Variants of an antibody Fv against diphthine methyl ester synthase

The starting design is an antibody Fv that sits on diphthine methyl ester synthase with both its heavy chain (HC) and its light chain (LC) engaged. Every structure and binding effect described here is computed rather than measured.

Target: MSDMDYLYNFGETVSIVFWTETWKPESFYEKIKRNRQTGVHTLCLLDIKVKEQSLENLMRGKKIFEPPRFMSVSEAAEQLLEIIKKQRDEGEELALTEETLCVGLARVGANDQKIAVATLQQMAKEDLGGPLHSLIITGHMHPMEIEMLKMFAVDNSSFNKLRTLDGSTYYS

Starting design: VH: QITLKESGPTLVKPTQTLTLTCTFSGFRSKLKNMSASWIRQPPGKALEWLALIQSNDPKNNNPSLKSRLTVTKDTSKNQVVLTMTNMDPVDTATYYCARKGIVYPFGYWGQGTLVTVSS VL: DIQMTQSPSSLSTSVGDRVTITCRASQGIIFYLAWYQQKPGKAPKLLIYEASVLFSGVASRFSGSGSGTDFTFTISSLQPEDVATYFCQQNYNNRFTFGQGTKLEIK

Computed backbone of the complex, before any changes:
Amino acid sequence: MSDMDYLYNFGETVSIVFWTETWKPESFYEKIKRNRQTGVHTLCLLDIKVKEQSLENLMRGKKIFEPPRFMSVSEAAEQLLEIIKKQRDEGEELALTEETLCVGLARVGANDQKIAVATLQQMAKEDLGGPLHSLIITGHMHPMEIEMLKMFAVDNSSFNKLRTLDGSTYYS
Amino acid sequence: QITLKESGPTLVKPTQTLTLTCTFSGFRSKLKNMSASWIRQPPGKALEWLALIQSNDPKNNNPSLKSRLTVTKDTSKNQVVLTMTNMDPVDTATYYCARKGIVYPFGYWGQGTLVTVSS
Amino acid sequence: DIQMTQSPSSLSTSVGDRVTITCRASQGIIFYLAWYQQKPGKAPKLLIYEASVLFSGVASRFSGSGSGTDFTFTISSLQPEDVATYFCQQNYNNRFTFGQGTKLEIK
Repeated sequence: MSDMDYLYNFGETVSIVFWTETWKPESFYEKIKRNRQTGVHTLCLLDIKVKEQSLENLMRGKKIFEPPRFMSVSEAAEQLLEIIKKQRDEGEELALTEETLCVGLARVGANDQKIAVATLQQMAKEDLGGPLHSLIITGHMHPMEIEMLKMFAVDNSSFNKLRTLDGSTYYS
Repeated sequence: QITLKESGPTLVKPTQTLTLTCTFSGFRSKLKNMSASWIRQPPGKALEWLALIQSNDPKNNNPSLKSRLTVTKDTSKNQVVLTMTNMDPVDTATYYCARKGIVYPFGYWGQGTLVTVSS
Repeated sequence: DIQMTQSPSSLSTSVGDRVTITCRASQGIIFYLAWYQQKPGKAPKLLIYEASVLFSGVASRFSGSGSGTDFTFTISSLQPEDVATYFCQQNYNNRFTFGQGTKLEIK
């Protein structure tokens, strides 16, 4: 089961793109910010690069292309952490923090799919294996959503946060 | 520096309409992209939320006062305006405006203005 | 409406003491709870949101915990500048109800 089946209030889907040394777009952060403002979840589609040449091969004029690159949830989380550090240093209002719960998805619908629930900081260290990855930034969570997600927490800290958010007080 | 400042009358007669203005300054974000709220505190009593106006959502008013409250933004003046009809002595309170954050609720507050309702 | 009930209503302790204030919601609010400090004649200041996350610029002696209906606010070592009234507030359903407050004084 994908985490898409467990979560139901989604806003606009965003795409997180690879950065280069000279180009680090942040426009997807503004879309995440809008979703967070309304309390809805954000599905982040992660970048794919095909038909790229290495800088060395390009500079030498060789027509040798690199294999496809697939952005991982950890790379996406690192970019988001860099953005929030910059926003904090500039005194801007943050749309997320290092403690914001997010969901990493890998190979959804395949037999070897992986689902990880973690803080943004923890997600930056997660290895969900092979492509394709996607990332969900949580909004306001319904008790039923929390109950279903607690099974996928990556460590005791994430598990304890989700466990303390357990809907048992609603149903007991 | 980031500030919110309430302005308006400090004395209102029963049945009159109160209009309070909150002026935002020092924020990097424009008011159209921010959420603002009005909250009041009767002397010596708990805070009571009155209304919220968000950047992308309909206005959300406290249901117990819903028909009496109107909240609007004037983004050209960086102002949020509260209008409250049919004032009564029980409405005597300090009125605050506050900015609702994305990650956090009311992170920035005005100094407040005491409004006394008496004949 | 979600009612927020604080305990105790007032508290008098010594500098350096550990202070604990509790807040109970009349129904579950997950972790959507904030704590505020209010000094006489001043607006509230946000200290903690999402039950346990410190707001920007807040001293580390302040902490919060809890979920569901029962929440705890703690000052690990009371300082003279911490004399104030402390409020909890829920934002689970965008109806923002506040606790009645706990007045904290130094002996």

Numbering is sequential along each chain, not by an antibody scheme, and residues without an HC or LC label belong to the target.

In CDR-H3, HC I102 lies between the helical residues K33, R36 and Q37 and the loop residues E93 and A95. HC V103 follows that loop to T97, while HC R28 and HC R99 form salt bridges with E92 and E93, respectively. On a second patch, LC I30, LC F31 and LC Y32 of CDR-L1 gather around H140, M141, P143, I146 and L165. Each variant is built on the best design so far, the parent, and compared with it.

The first variant is S to F at position 55 of the HC, in CDR-H2, where the serine hydrogen-bonds to Q37. It is predicted to stabilize the complex greatly and becomes the parent. The ring rests on Q37 and T38, while across the interface LC I30 trades L165 and Y170 for M141, and LC F31 leaves L165. Covering the helix may help in this setting, but with distant contacts also changing, the ring's own packing need not be the cause.

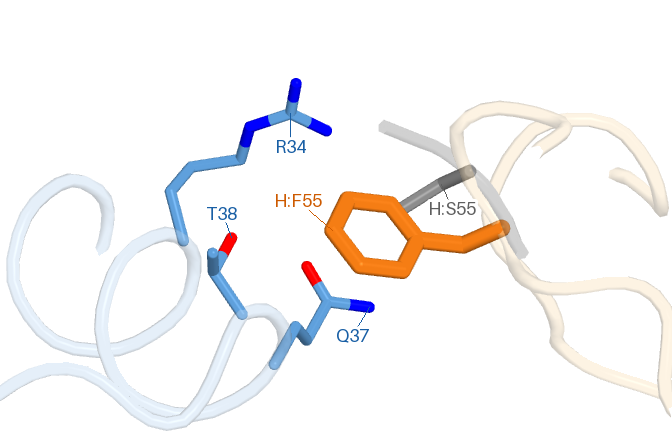
HC S to F at position 55 beside R34, Q37 and T38, with the old side chain gray, the new one orange and target residues blue. Each close-up shows one of several predicted models, with close polar atoms joined by dashes; only those that persist from model to model count as bonds in the text.

Next, V to M at position 103 of the HC comes with I to S at position 30 and N to H at position 93 of the LC. HC V103 lies along A95, L96 and T97, LC I30 meets M141, H142 and I146, and LC N93 has no lasting partner. The variant scores far below the parent. The Fv shifts, and the methionine keeps only T97. The serine touches P143 and hydrogen-bonds to the M141 backbone, and the histidine grazes N9 and H140. Poorer nonpolar packing on both patches is plausible, though no single mutation can be blamed.

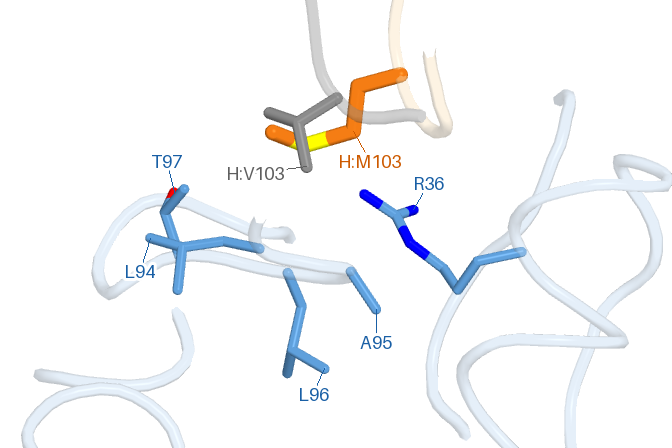
HC V to M at position 103, with A95, L96 and T97.

Another combination is F to R at position 55 of the HC, with F to T at position 31 and N to T at position 93 of the LC. HC F55 covers Q37 and T38, LC F31 contacts L101, M141 and K161, and LC N93 is essentially free. Together they are predicted to diminish binding sharply. The Fv cannot be placed reliably, so there are no new contacts to read. Removing two aromatic rings from the interface may be too much.

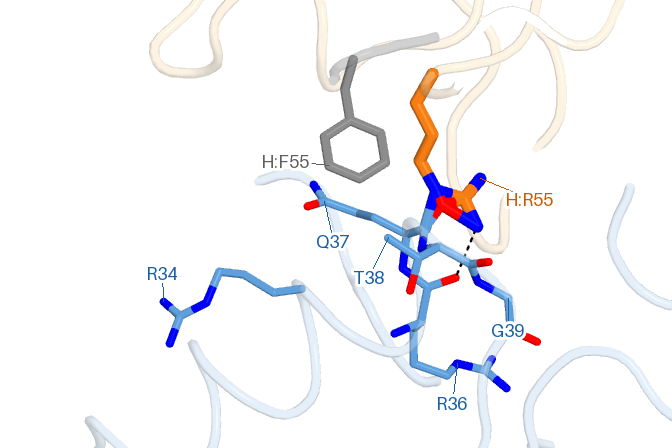
HC F to R at position 55, with R34, Q37 and T38.

In CDR-H3, G to E at position 101 of the HC replaces a glycine that only brushes E93. This variant scores above the parent and is carried forward. The contacts do not readily explain it: the glutamate sits near the like charge of E93, and HC R99 loses its salt bridge there. A new hydrogen bond from HC S29 to E92 and a move of HC V103 from A95 to L94 may compensate.

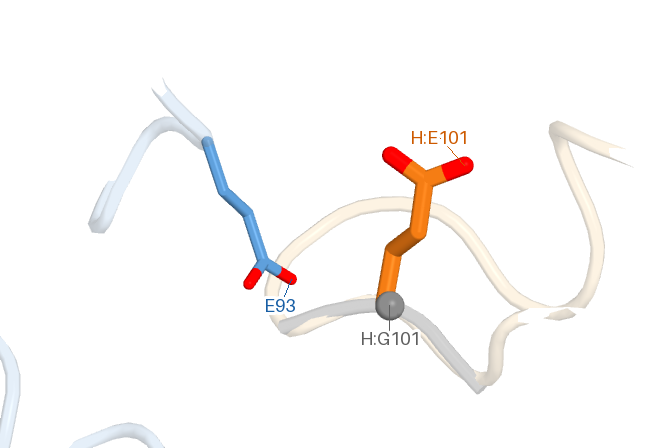
HC G to E at position 101, with E93.

Next door is I to L at position 102 of the HC. The isoleucine contacts K33, R36, Q37, E93 and A95, and its backbone hydrogen-bonds to E93. The mutation is predicted to destabilize the complex severely. Leucine keeps most of this but misses K33, and HC F55 loses a contact with R34 that it makes in the current parent. Since the two side chains are isomers, the site probably discriminates by shape.

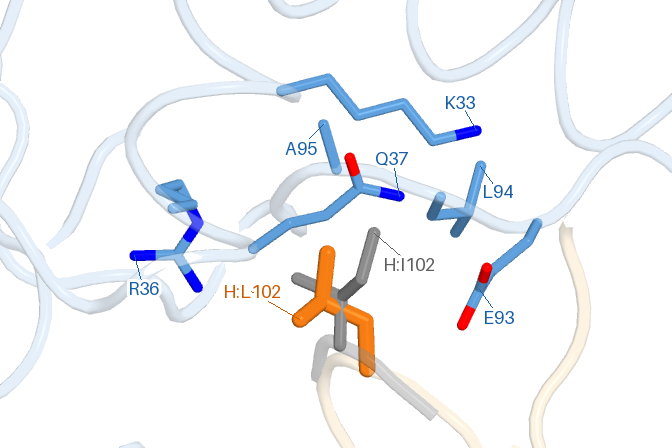
HC I to L at position 102, with K33, R36, Q37, E93 and A95.

In CDR-L2, E to Y at position 50 of the LC changes a glutamate that forms a salt bridge with K161. The variant scores below the parent. Tyrosine merely skims R36, so the likely cost is a charge pair given up for very little packing.

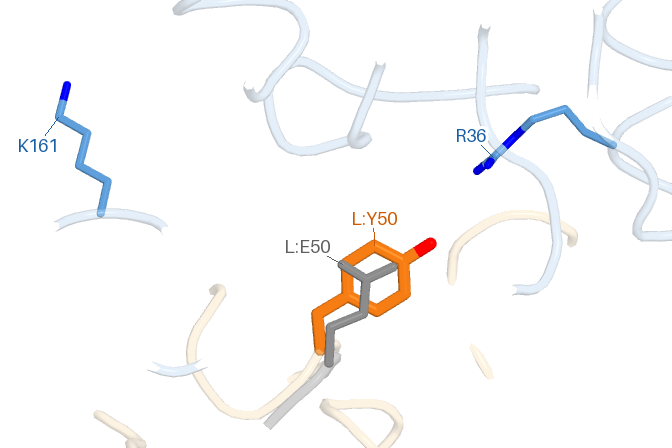
LC E to Y at position 50, with R36 and K161.

F to S at position 55 of the HC restores the starting residue where the ring now touches R34, Q37 and T38. The variant scores about level with the parent, which keeps its phenylalanine. Serine hardly reaches Q37 and HC N33 loses its backbone hydrogen bond to that residue, but HC R99 regains its salt bridge and LC S67 bonds to the R163 backbone. These changes may cancel out. The ring's value seems to depend on context, since it matters little once HC E101 is present.

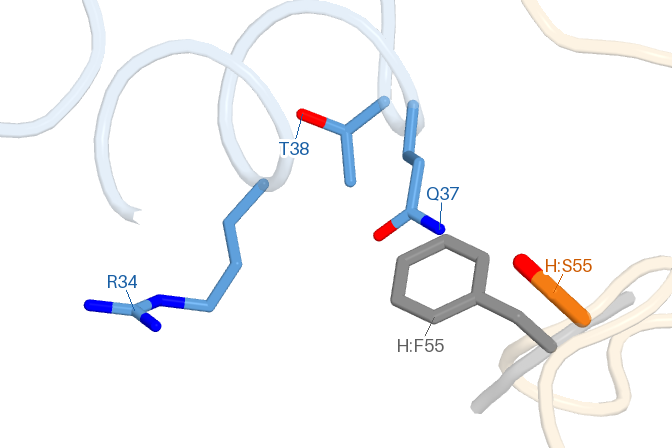
HC F to S at position 55, with R34, Q37 and T38.

I to M at position 102 of the HC again replaces the isoleucine lying between the K33 helix and the E93 loop. Binding is predicted to diminish greatly. Methionine holds K33 and the backbone bond to E93 but misses R36, and the HC N33 bond to Q37 goes too. Like leucine, it lacks isoleucine's branch next to the backbone, which may be what allows K33 and R36 to be engaged together.

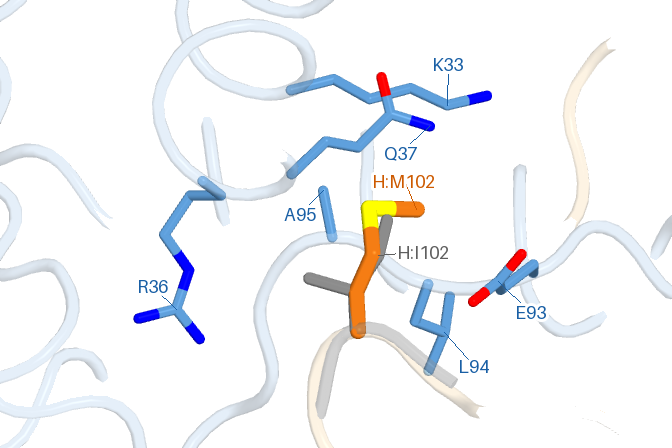
HC I to M at position 102, with K33, R36, Q37, E93 and A95.

In CDR-L1, F to I at position 31 of the LC replaces a ring that now rests on M141. This scores far below the parent. The isoleucine finds no consistent contact, and LC I30 loses H142. Hydrophobicity alone seems insufficient here, perhaps because the shorter side chain lacks the ring's reach.

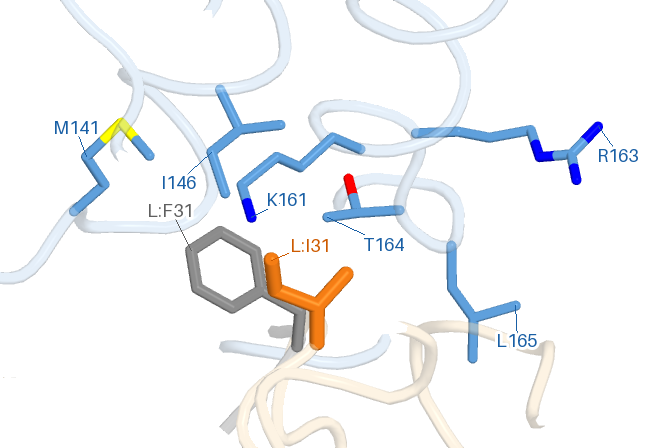
LC F to I at position 31, with M141, I146, K161 and L165.

The neighboring mutation is Y to L at position 32 of the LC, where tyrosine lies against H140 and hydrogen-bonds to the M141 backbone. The complex is predicted to be strongly destabilized. Leucine makes no lasting contact, the Fv moves, and even HC F55 slips off R34 and T38. The tyrosine probably helps fix the orientation of the whole Fv, with a ring and a hydroxyl that leucine cannot supply.

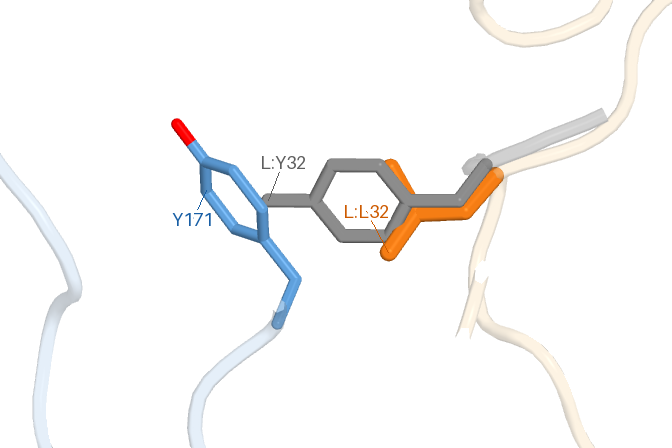
LC Y to L at position 32, with Y171, showing the old binder overlaid on the new pose.

In the framework, Y to W at position 49 of the LC alters a residue at the very edge of contact with T97. Predicted binding is essentially unchanged, and the parent stays. Tryptophan settles against T97 and HC V103 picks up A95, but extra packing here apparently adds little.

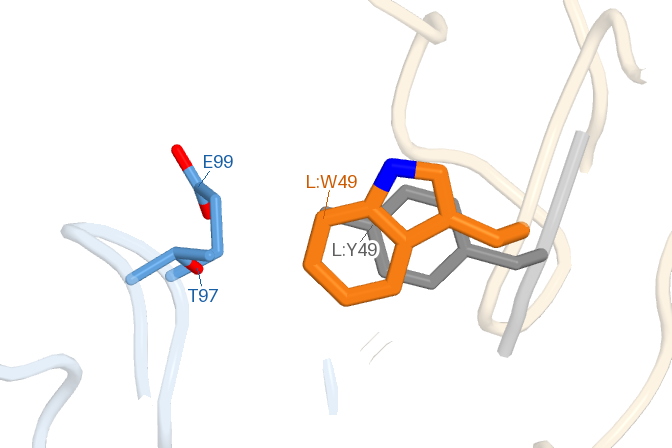
LC Y to W at position 49, with T97 and E99.

Another variant joins S to R at position 29 and E to D at position 101 of the HC with Y to N at position 32 of the LC. HC S29 hydrogen-bonds to E92, HC E101 sits near E93, and LC Y32 holds H140 and M141. It scores far below the parent, and no dependable binding arrangement emerges. Loss of the tyrosine is a reasonable suspect given the leucine result, but the HC mutations may contribute.

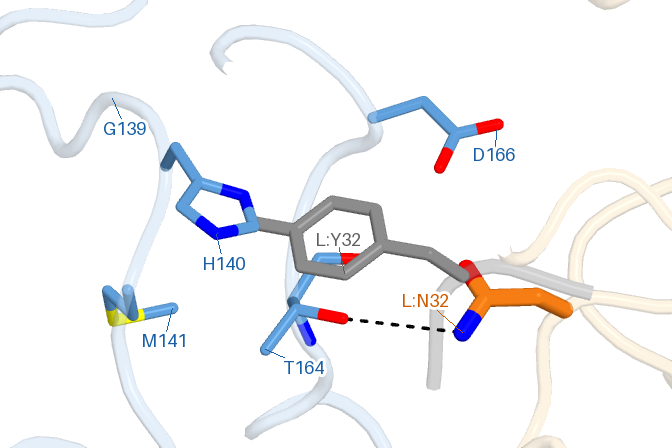
LC Y to N at position 32, with G139, H140 and M141.

F to Y at position 31 of the LC adds a hydroxyl to the ring that contacts M141. The variant scores on a par with the parent and is not kept. Tyrosine leans on L101 instead. Set beside the isoleucine result, this suggests that having an aromatic ring matters more than its exact partner.

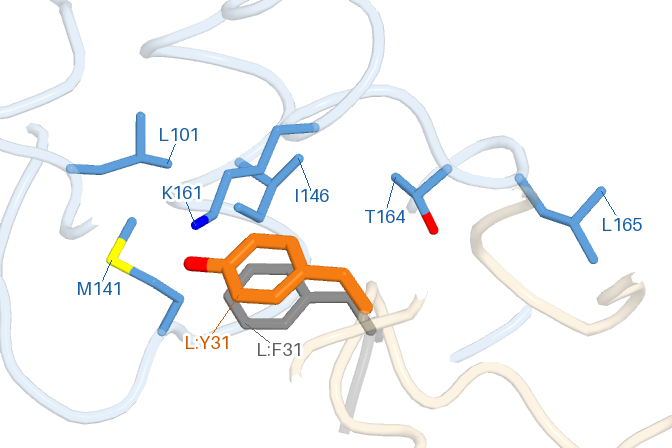
LC F to Y at position 31, with L101, M141 and K161.

P to N at position 58 and Y to W at position 104 of the HC come with I to V at position 30 of the LC. HC P58 has no regular target contact, HC Y104 grazes L94 and T97, and LC I30 lies on H142, P143 and I146. The set is predicted to boost binding and is kept. The asparagine stays unengaged, the tryptophan still only grazes, and the valine retains P143 and I146, while LC E50 loses its salt bridge to K161. The contacts do not account for the gain, and none of the mutations can be credited alone.

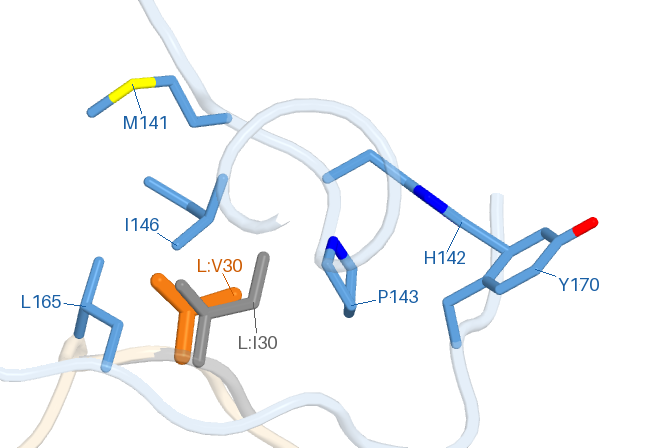
LC I to V at position 30, with H142, P143 and I146.

That variant is the best overall and scores far above the starting design, with a confidently modelled interface. It carries HC F55, HC N58, HC E101, HC W104 and LC V30. In its model, HC R99 pairs with E93 and LC E50 with R163.

Final design: VH: QITLKESGPTLVKPTQTLTLTCTFSGFRSKLKNMSASWIRQPPGKALEWLALIQFNDNKNNNPSLKSRLTVTKDTSKNQVVLTMTNMDPVDTATYYCARKEIVWPFGYWGQGTLVTVSS VL: DIQMTQSPSSLSTSVGDRVTITCRASQGIVFYLAWYQQKPGKAPKLLIYEASVLFSGVASRFSGSGSGTDFTFTISSLQPEDVATYFCQQNYNNRFTFGQGTKLEIK

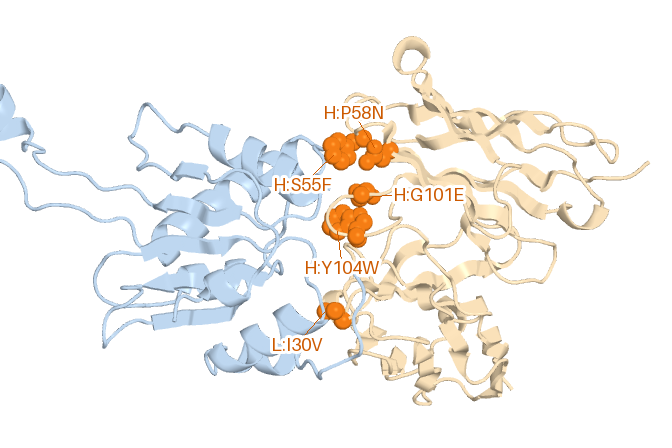
The whole final complex, with the target pale blue, the binder pale orange and side chains that differ from the start as orange spheres.

The predictions favor a binder that holds both patches of this target. Between the K33 to Q37 helix and the E93 loop, they favor isoleucine at HC 102, with its backbone bonded to E93. Around H140 and M141, they favor tyrosine at LC 32 and an aromatic ring, phenylalanine or tyrosine, at LC 31. Glutamate at LC 50 suits the nearby K161 and R163. The better designs also keep branched nonpolar residues at LC 30 and HC 103, though neither position is varied alone. Phenylalanine at HC 55 helps in one background but not another, and glutamate at HC 101 is favored despite the neighboring acid.

The changes to avoid are leucine or methionine at HC 102, loss of the ring at LC 31 or LC 32, and trading the LC 50 salt bridge for a glancing contact. At these positions, shape and specific polar contacts appear to count for more than hydrophobicity alone.